# Mutating a minibinder against archaeal nascent polypeptide-associated complex protein

Target, possibly a single domain of the protein: MKLGDRQARRMMERMGINMKEMPGVEEVIIRTAEKEIHIRNAAVSEVNAQGNRVFQVVGEVEEVARERKTFSDEDILLVQQQANVTREKAIAALEEAEGEVARAILKLTS

Starting binder, 65 residues: MSRRERFRARLYRLAGIIYVAPRGDIDPNSEVRFVEIADNILAMFVRDKNGQAVVYIQEASDDDQ

Predicted complex (target, then binder):
């Protein structure tokens, strides 16, 4: 939170925003299928704005890129069913499509 | 507009409100990047005017589906 603390707090209250800092947080780690993102020295706040809950994280972002998207057995089955192909062909198409199911199906049916 | 596009747009608007009016605190030249953490959790990455990374994370509500 940028502060101007009294001015900012008054403005947020007028807009119906409730912000509460989460003490003791040192790092936030976000893991996805493609990457891992680390936010160090993180200042985290939970914000309620107009019925929406949002977390604000301010810090030093470091990203570790993973090589490629992966795909699950569920994705494989979907490609098999939609494109009417064997499991092996579905896997090959998903690898070529970098895990994108719709693109894999399109390649197999066009 | 897809559910994902609507979710992204809402988080962007909320971030502007949260970062306090006036809405000049986010760098207007900042690239806005979205990361889907899970099917119903979205993270939005921006930078403020000082170059500091600011990340907004929101869980979708049932109303978003």
């Amino acid at each position: 939170m940028k502060l101007g603390d009294r001015q900012a707090r008054r403005m947020m209250e007028r807009m119906g925003i409730n912000m509460k800092e989460m003490p003791g947080v040192e790092e936030v780690i976000i893991r996805t299928a493609e990457k891992e993102i680390h936010i160090r020295n993180a200042a985290v706040s939970e914000v309620n704005a107009q019925g929406n809950r949002v977390f604000q994280v301010v810090g030093e972002v470091e990203e570790v890129a993973r090589e490629r998207k992966t795909f699950s057995d569920e994705d494989i089955l979907l490609v098999q069913q939609q494109a009417n192909v064997t499991r092996e062909k579905a896997i090959a198409a998903l690898e070529e499509a970098e895990g994108e199911v719709a693109r894999a199906i399109l390649k197999l049916t066009s | 507009m897809s559910r994902r596009e609507r979710f992204r747009a809402r988080l962007y608007r909320l971030a502007g409100i949260i970062y306090v009016a006036p809405r000049g605190d986010i760098d207007p030249n900042s690239e806005v990047r979205f990361v889907e953490i899970a099917d119903n959790i979205l993270a939005m990455f921006v930078r403020d005017k000082n170059g500091q990374a600011v990340v907004y994370i929101q869980e979708a509500s049932d109303d978003d589906q």

The site combines a target strand running through Val54, Phe55, Gln56 and Val57, neighboring strands bearing Ile30, Ile37, Ile39 and Val47, and a methionine-rich helical stretch. The binder's third strand pairs with the target's sheet, while its helix lies near target Ile17, Gln50 and Asn52.

Every structure and binding outcome here comes from computation, not experiment. Each variant is built on, and compared with, the best design so far, called the incumbent. Residues belong to the binder unless marked as the target's.

## Threonine in place of Ile17, glycine in place of Val54

Helical Ile17 rests against target Ile17 and Gln50; Val54, in the third strand, meets target Gln56 and Val58. Are these mutations likely to harm binding?

Prediction: Yes, severely. No reliable bound arrangement emerges. Glycine may loosen the pairing strand, though the two mutations cannot be separated.

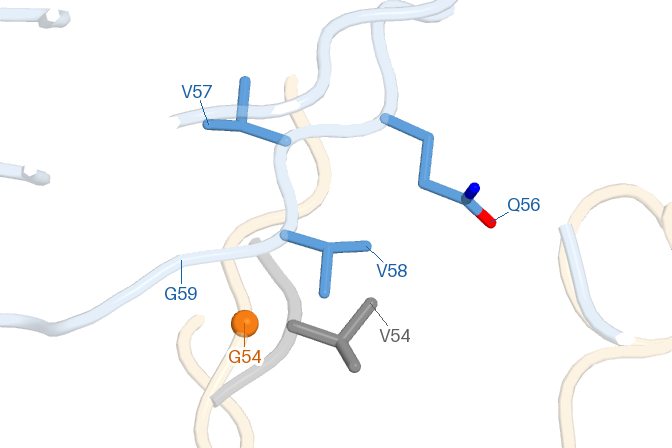
Glycine in place of Val54, overlaid on the earlier pose near target Gln56, Val57 and Val58, with the old side chain gray, the new residue orange and target residues blue. Each close-up shows one of several predicted models, with close polar atoms joined by dashes; the description keeps to bonds found in a majority of the models.

## Glycine in place of Ala21, alanine in place of Val54

Helical Ala21 grazes target Met11 and Met15, and Val54 meets target Gln56 and Val58. Which way does binding move?

Prediction: Neither way, appreciably. Gly21 has no lasting contact, and Ala54 only brushes target Val57 and Val58. Val35 and Gln52 lose contacts, while Pro22 gains target Met15. Valine's full bulk appears dispensable at position 54.

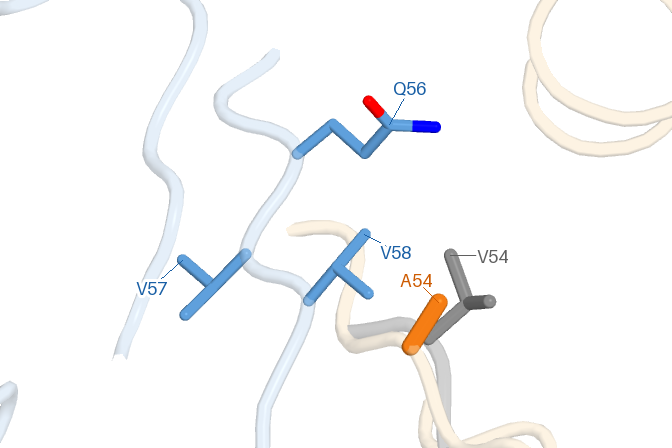
Alanine in place of Val54, beside target Gln56, Val57 and Val58.

## Tyrosine in place of Ala43

Ala43, in the second strand, lightly touches target Ile30. What does this mutation do to affinity?

Prediction: It reduces it greatly. The complex can no longer be modelled confidently, probably because the ring needs more room than alanine leaves.

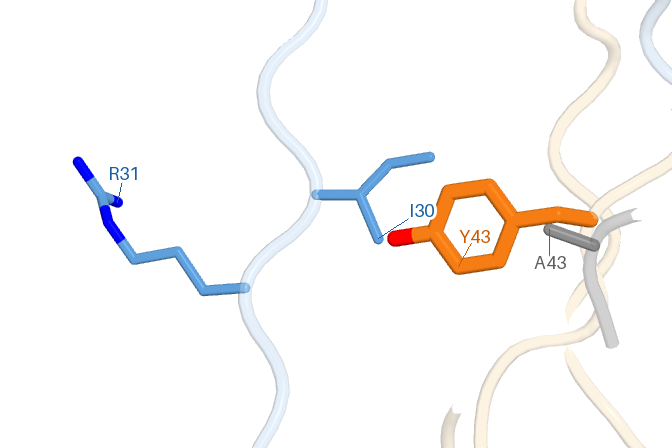
Tyrosine in place of Ala43, overlaid on the earlier pose near target Ile30 and Arg31.

## Glycine in place of Leu11, serine in place of Asp25

Helical Leu11 lies against target Val54; Asp25, in a loop, has no regular partner. Is this variant a weaker binder?

Prediction: Yes, far weaker. Its placement becomes uncertain. Glycine is the likelier cause, since it removes a hydrophobic side chain and tends to destabilize helices.

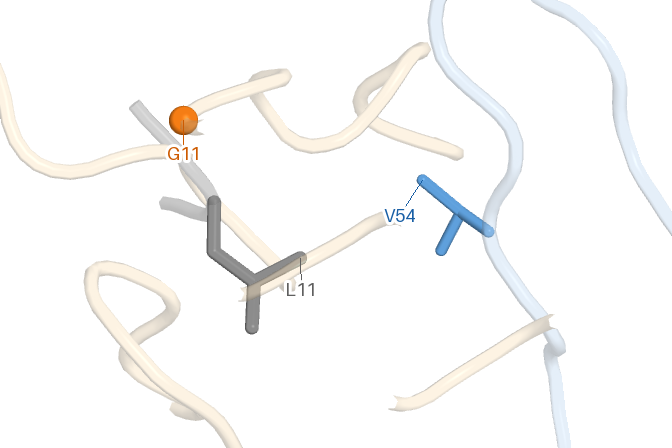
Glycine in place of Leu11, overlaid on the earlier pose near target Val54.

## Leucine in place of Ile37, proline in place of Ala43

Ile37, in the first strand, presses on target Ile30, which Ala43 also grazes. Is this pair likely to be harmful?

Prediction: Yes, very. No dependable pose is found. Proline lacks the backbone hydrogen that strands use for pairing, although leucine's different branching could also matter.

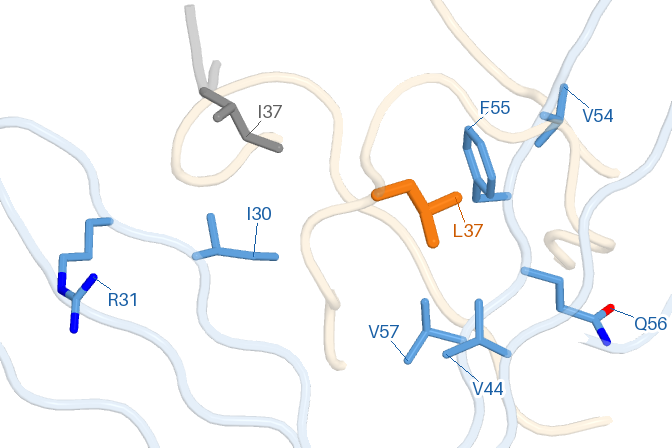
Leucine in place of Ile37, overlaid on the earlier pose with target residues including Ile30, Phe55 and Val57.

## Lysine in place of Ala53, tyrosine in place of Gln58

In the third strand, Ala53 shares a backbone hydrogen bond with target Gly59 and contacts target Val61. Gln58 hydrogen-bonds to target Asn52 and touches target Val54. In which direction does binding change?

Prediction: Sharply downward. The binder has no convincing position on the target. Larger side chains at both ends might disturb strand pairing.

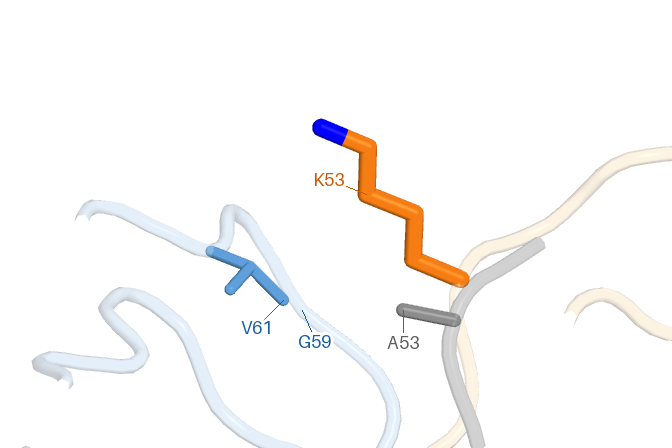
Lysine in place of Ala53, near target Gly59 and Val61.

## Methionine in place of Ile18

Helical Ile18 nestles against target Val47 and Val54. How does the mutation affect affinity?

Prediction: It lowers it. Methionine keeps both partners, and Arg10 gains a hydrogen bond to target Asn52, so the contacts do not explain the loss. Compact, branched isoleucine may simply fit better.

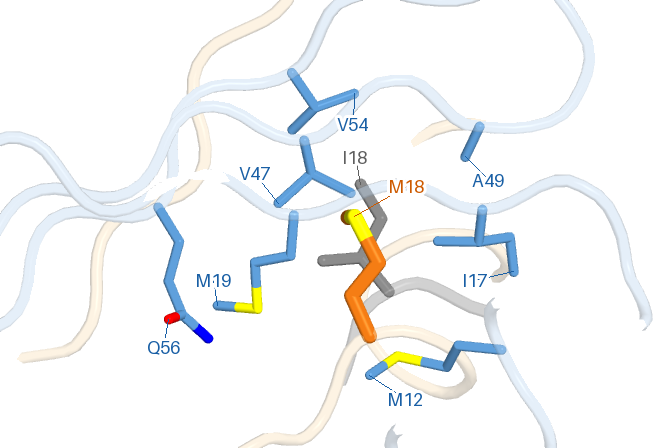
Methionine in place of Ile18, among target residues including Val47, Ala49 and Val54.

## Glutamate in place of both Ile17 and Ala53

Ile17 contacts target Ile17 and Gln50; Ala53 pairs with target Gly59 and touches target Val61. Does this variant bind more weakly?

Prediction: Yes, more weakly. Glu17 hydrogen-bonds to target Gln50 but gives up the packing. Glu53 keeps target Val61 but loses the backbone bond, which may be the greater cost.

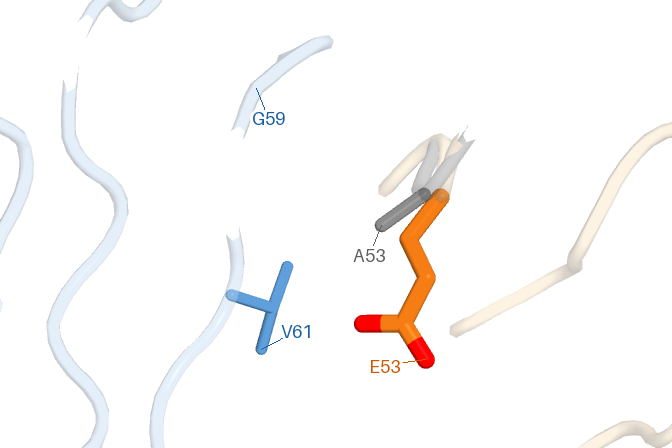
Glutamate in place of Ala53, near target Gly59 and Val61.

## Leucine in place of Arg10, phenylalanine in place of Tyr56

Helical Arg10 brushes target Asn52. Tyr56, in the third strand, covers target Val54 and Gln56 and hydrogen-bonds to the latter. Is binding likely to suffer?

Prediction: Yes, badly. No trustworthy complex results. Both mutations remove hydrogen-bonding groups beside polar target residues, and either could be responsible.

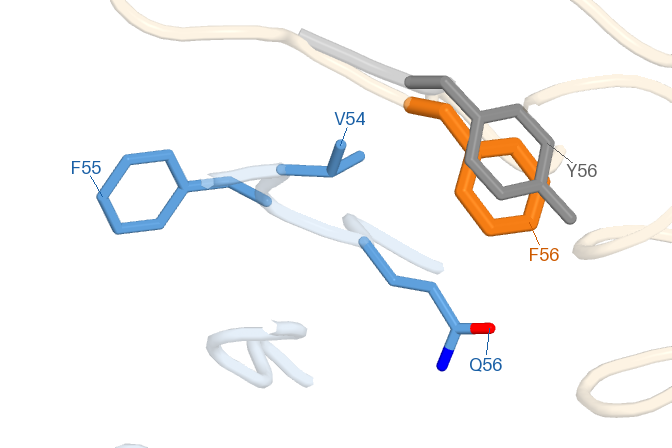
Phenylalanine in place of Tyr56, beside target Val54, Phe55 and Gln56.

## Glycine in place of Arg23, glutamate in place of Asp25

Neither loop residue holds a consistent target contact. Which way does binding shift?

Prediction: Upward, and this variant becomes the incumbent. The new residues make no lasting contacts either, so the gain is unexplained. Glycine might ease the turn leaving the helix.

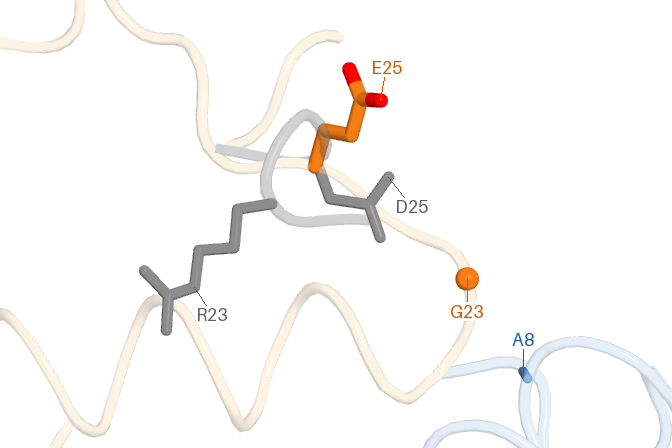
Glycine in place of Arg23 and glutamate in place of Asp25, with the old binder overlaid on the new pose near target Ala8.

## Serine in place of Pro22, methionine in place of Gln58

Pro22, ending the helix, grazes target Ala8. Gln58 hydrogen-bonds to target Asn52 and touches target Val54. What happens to affinity?

Prediction: It rises, and both mutations carry forward. Ser22 brushes target Met12, Met19 and Gln56, while Met58 lies against target Asn52 and Val54. Leu14 gains target Ala49 and Gln50 as Leu11 loses target Val54. A resettled helix or more hydrophobic cover from methionine could account for the gain.

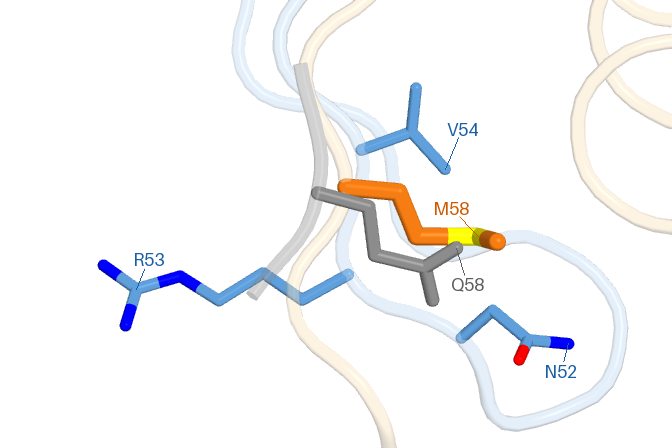
Methionine in place of Gln58, beside target Asn52, Arg53 and Val54.

## Lysine in place of Ile17

Ile17 now leans on target Ile17 alone. Does lysine make a weaker binder?

Prediction: No, an about equivalent one, so isoleucine stays. Lysine skims target Met15, Ile17 and Gln50. The position is probably exposed enough for a charge to reach water.

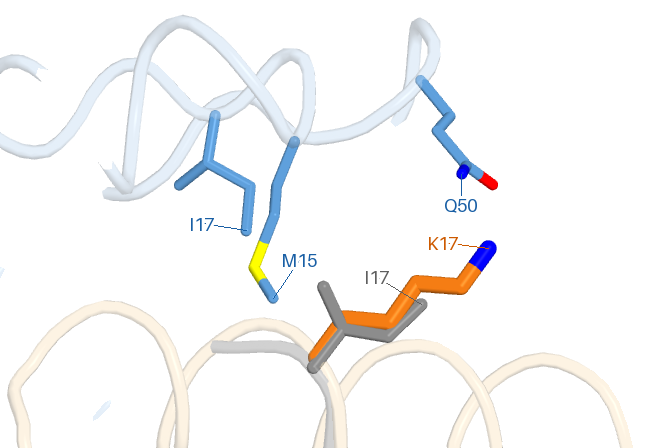
Lysine in place of Ile17, near target Met15, Ile17 and Gln50.

## Tyrosine in place of Val20

Helical Val20 has no persistent target partner. Is this mutation likely to be harmful?

Prediction: No, likely beneficial, and it joins the incumbent. Tyr20 just reaches target Met11, while Val54 slips away from target Val58. Aromatic rings suit methionine, but so light a contact explains little, and tyrosine's better fit to helices may contribute.

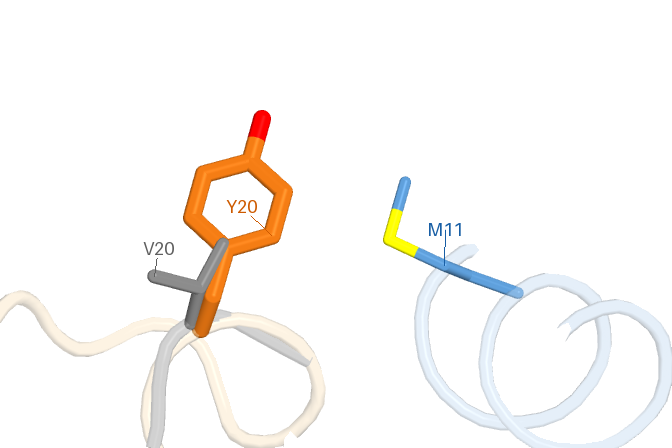
Tyrosine in place of Val20, near target Met11.

## Arginine in place of Ile17, glutamate in place of Val55

Ile17 touches target Ile17. Val55, midway along the third strand, contacts target Ile39 and shares a backbone hydrogen bond with target Val57. Where does binding go?

Prediction: Steeply downward. No credible pose remains. Since position 17 tolerates lysine, the likelier cause is glutamate's charge among hydrophobic target residues.

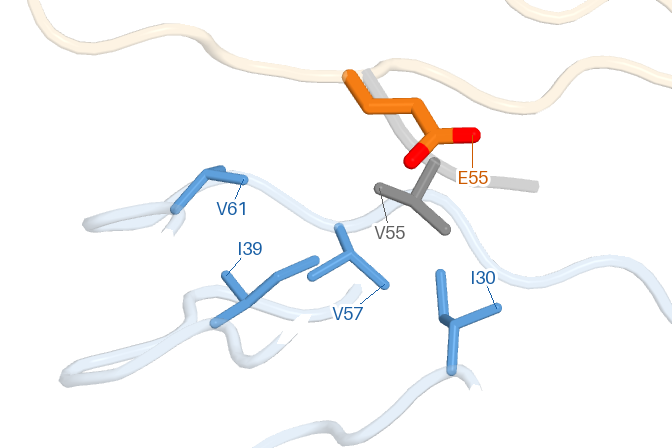
Glutamate in place of Val55, among target Ile30, Ile39, Val57 and Val61.

## Methionine in place of Phe45, arginine in place of Met58

Phe45, in the second strand, spans target Ile37 and Val61; Met58 covers target Asn52 and Val54. What does this pair do to affinity?

Prediction: It reduces it. Met45 reaches only target Ile37, which Val35 now also touches. Arg58 keeps both partners and hydrogen-bonds to target Asn52, while Arg10 loses its bond there. Losing the ring's coverage is one plausible cause.

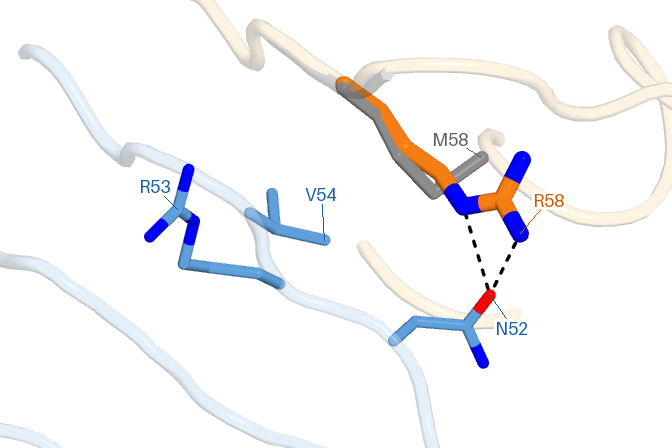
Arginine in place of Met58, beside target Asn52, Arg53 and Val54.

## Phenylalanine in place of Ile18, tryptophan in place of Ala53

Ile18 sits against target Val47, Ala49 and Val54, and Ala53 pairs with target Gly59. Is binding weaker in this variant?

Prediction: Yes, it is. Phe18 adds target Ile17 and Trp53 adds target Val61, with the old contacts intact. Tyr20 reaches target Ala8 and Ser22 hydrogen-bonds to target Gln56, but Leu14 loses target Gln50 and Asn52. The added bulk may displace the helix.

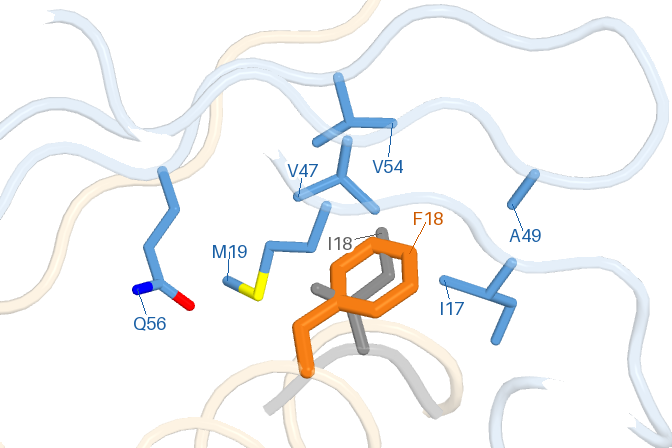
Phenylalanine in place of Ile18, among target residues including Ile17, Val47, Ala49 and Val54.

## Tryptophan in place of Phe45, methionine in place of Gln52

Phe45 spans target Ile37 and Val61. Gln52, in the third strand, touches target Val58 and hydrogen-bonds to target Gly59's backbone. Are these mutations likely to hurt binding?

Prediction: Yes, considerably. Trp45 retains both partners, Met52 shifts to target Gly59 and Glu60 without the bond, and Val54 regains target Val58. That bond has been lost before without an overall penalty, so crowding by tryptophan may matter.

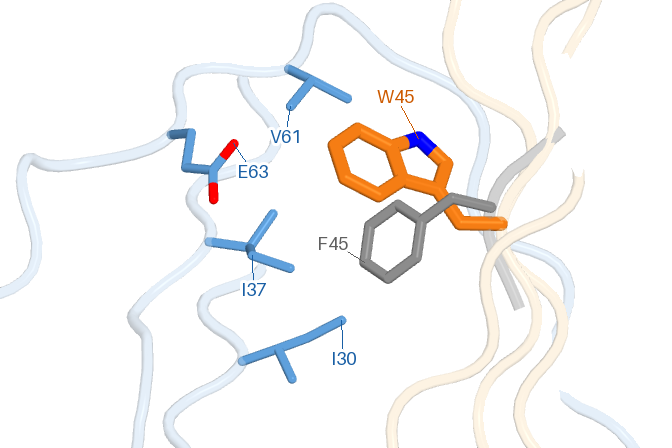
Tryptophan in place of Phe45, near target Ile30, Ile37, Val61 and Glu63.

## Threonine in place of Val54

Val54 now only skims target Gln56, Val57 and Val58. In which direction does binding move?

Prediction: Downward. Threonine sits more firmly on target Gln56 and Val58, and Val35 gains target Ile37. However, Ile18 loses target Ala49 and Gln52 loses its bond to target Gly59. Given alanine's earlier tolerance, the hydroxyl seems a likelier problem than size.

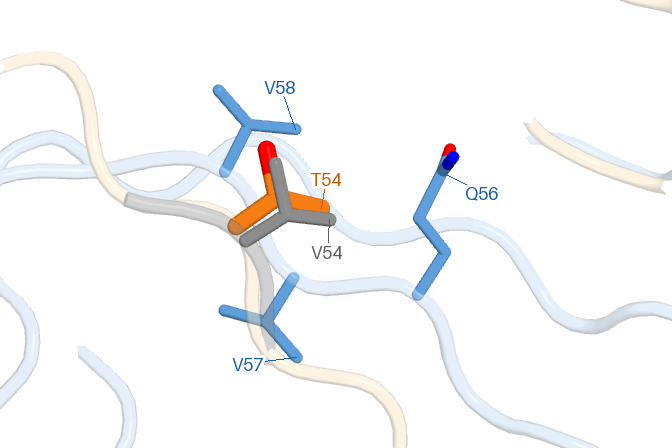
Threonine in place of Val54, beside target Gln56, Val57 and Val58.

## Glycine in place of Ala38, asparagine in place of Gln65

Neither first-strand Ala38 nor terminal Gln65 stays in touch with the target. How does affinity respond?

Prediction: It stays about level, and the incumbent remains. The replacements also lie outside the interface, which probably explains their small effect.

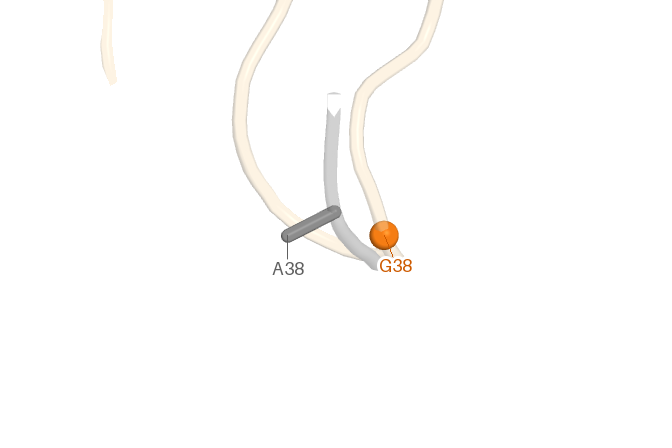
Glycine in place of Ala38, with no target residue close enough to show.

## The resulting design

Best design overall: MSRRERFRARLYRLAGIIYYASGGEIDPNSEVRFVEIADNILAMFVRDKNGQAVVYIMEASDDDQ

It carries Tyr20, Ser22, Gly23, Glu25 and Met58. Its modelled interface is confident, and it is predicted to bind far better than the starting design.

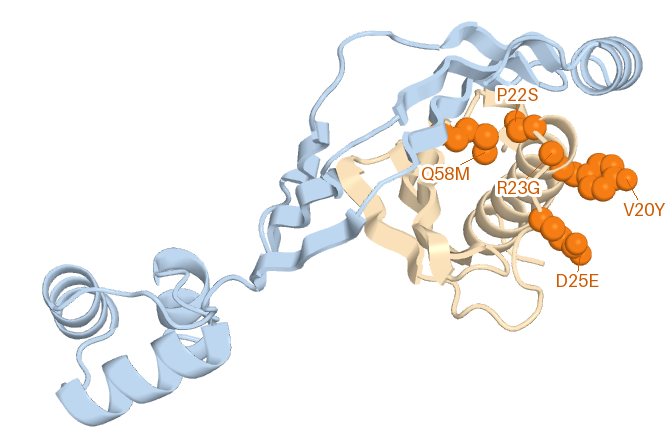
The final complex, with the target pale blue, the binder pale orange and side chains that differ from the start as orange spheres.

## What this target wants from a binder

The predictions favor an intact third strand, with Ala53, Val55 and Ile57 pairing with the backbones of target Gly59, Val57 and Phe55. Around it, they favor closely fitting hydrophobic side chains: Ile18 against target Val47, Ala49 and Val54, Ile37 against target Ile30, Phe45 across target Ile37 and Val61, and Val55 against target Ile39. Alanine suits positions 43 and 53, valine or alanine suits 54, and methionine suits 58.

Polar contacts line the rim. Arg10, Arg13, Gln52 and Tyr56 hydrogen-bond to target Asn52, Gln50, Gly59 and Gln56, respectively, and Arg33 forms a salt bridge with target Glu63, despite lying near target Lys35.

The predictions leave room for change at position 17 and around the helix's end, where they favor tyrosine at 20. They argue against bulk at 43, methionine at 18 and threonine at 54. Less certainly, because these mutations came in pairs, they disfavor charge at 55, large residues at 53, replacing Phe45, glycine at 11 or 54, and proline at 43.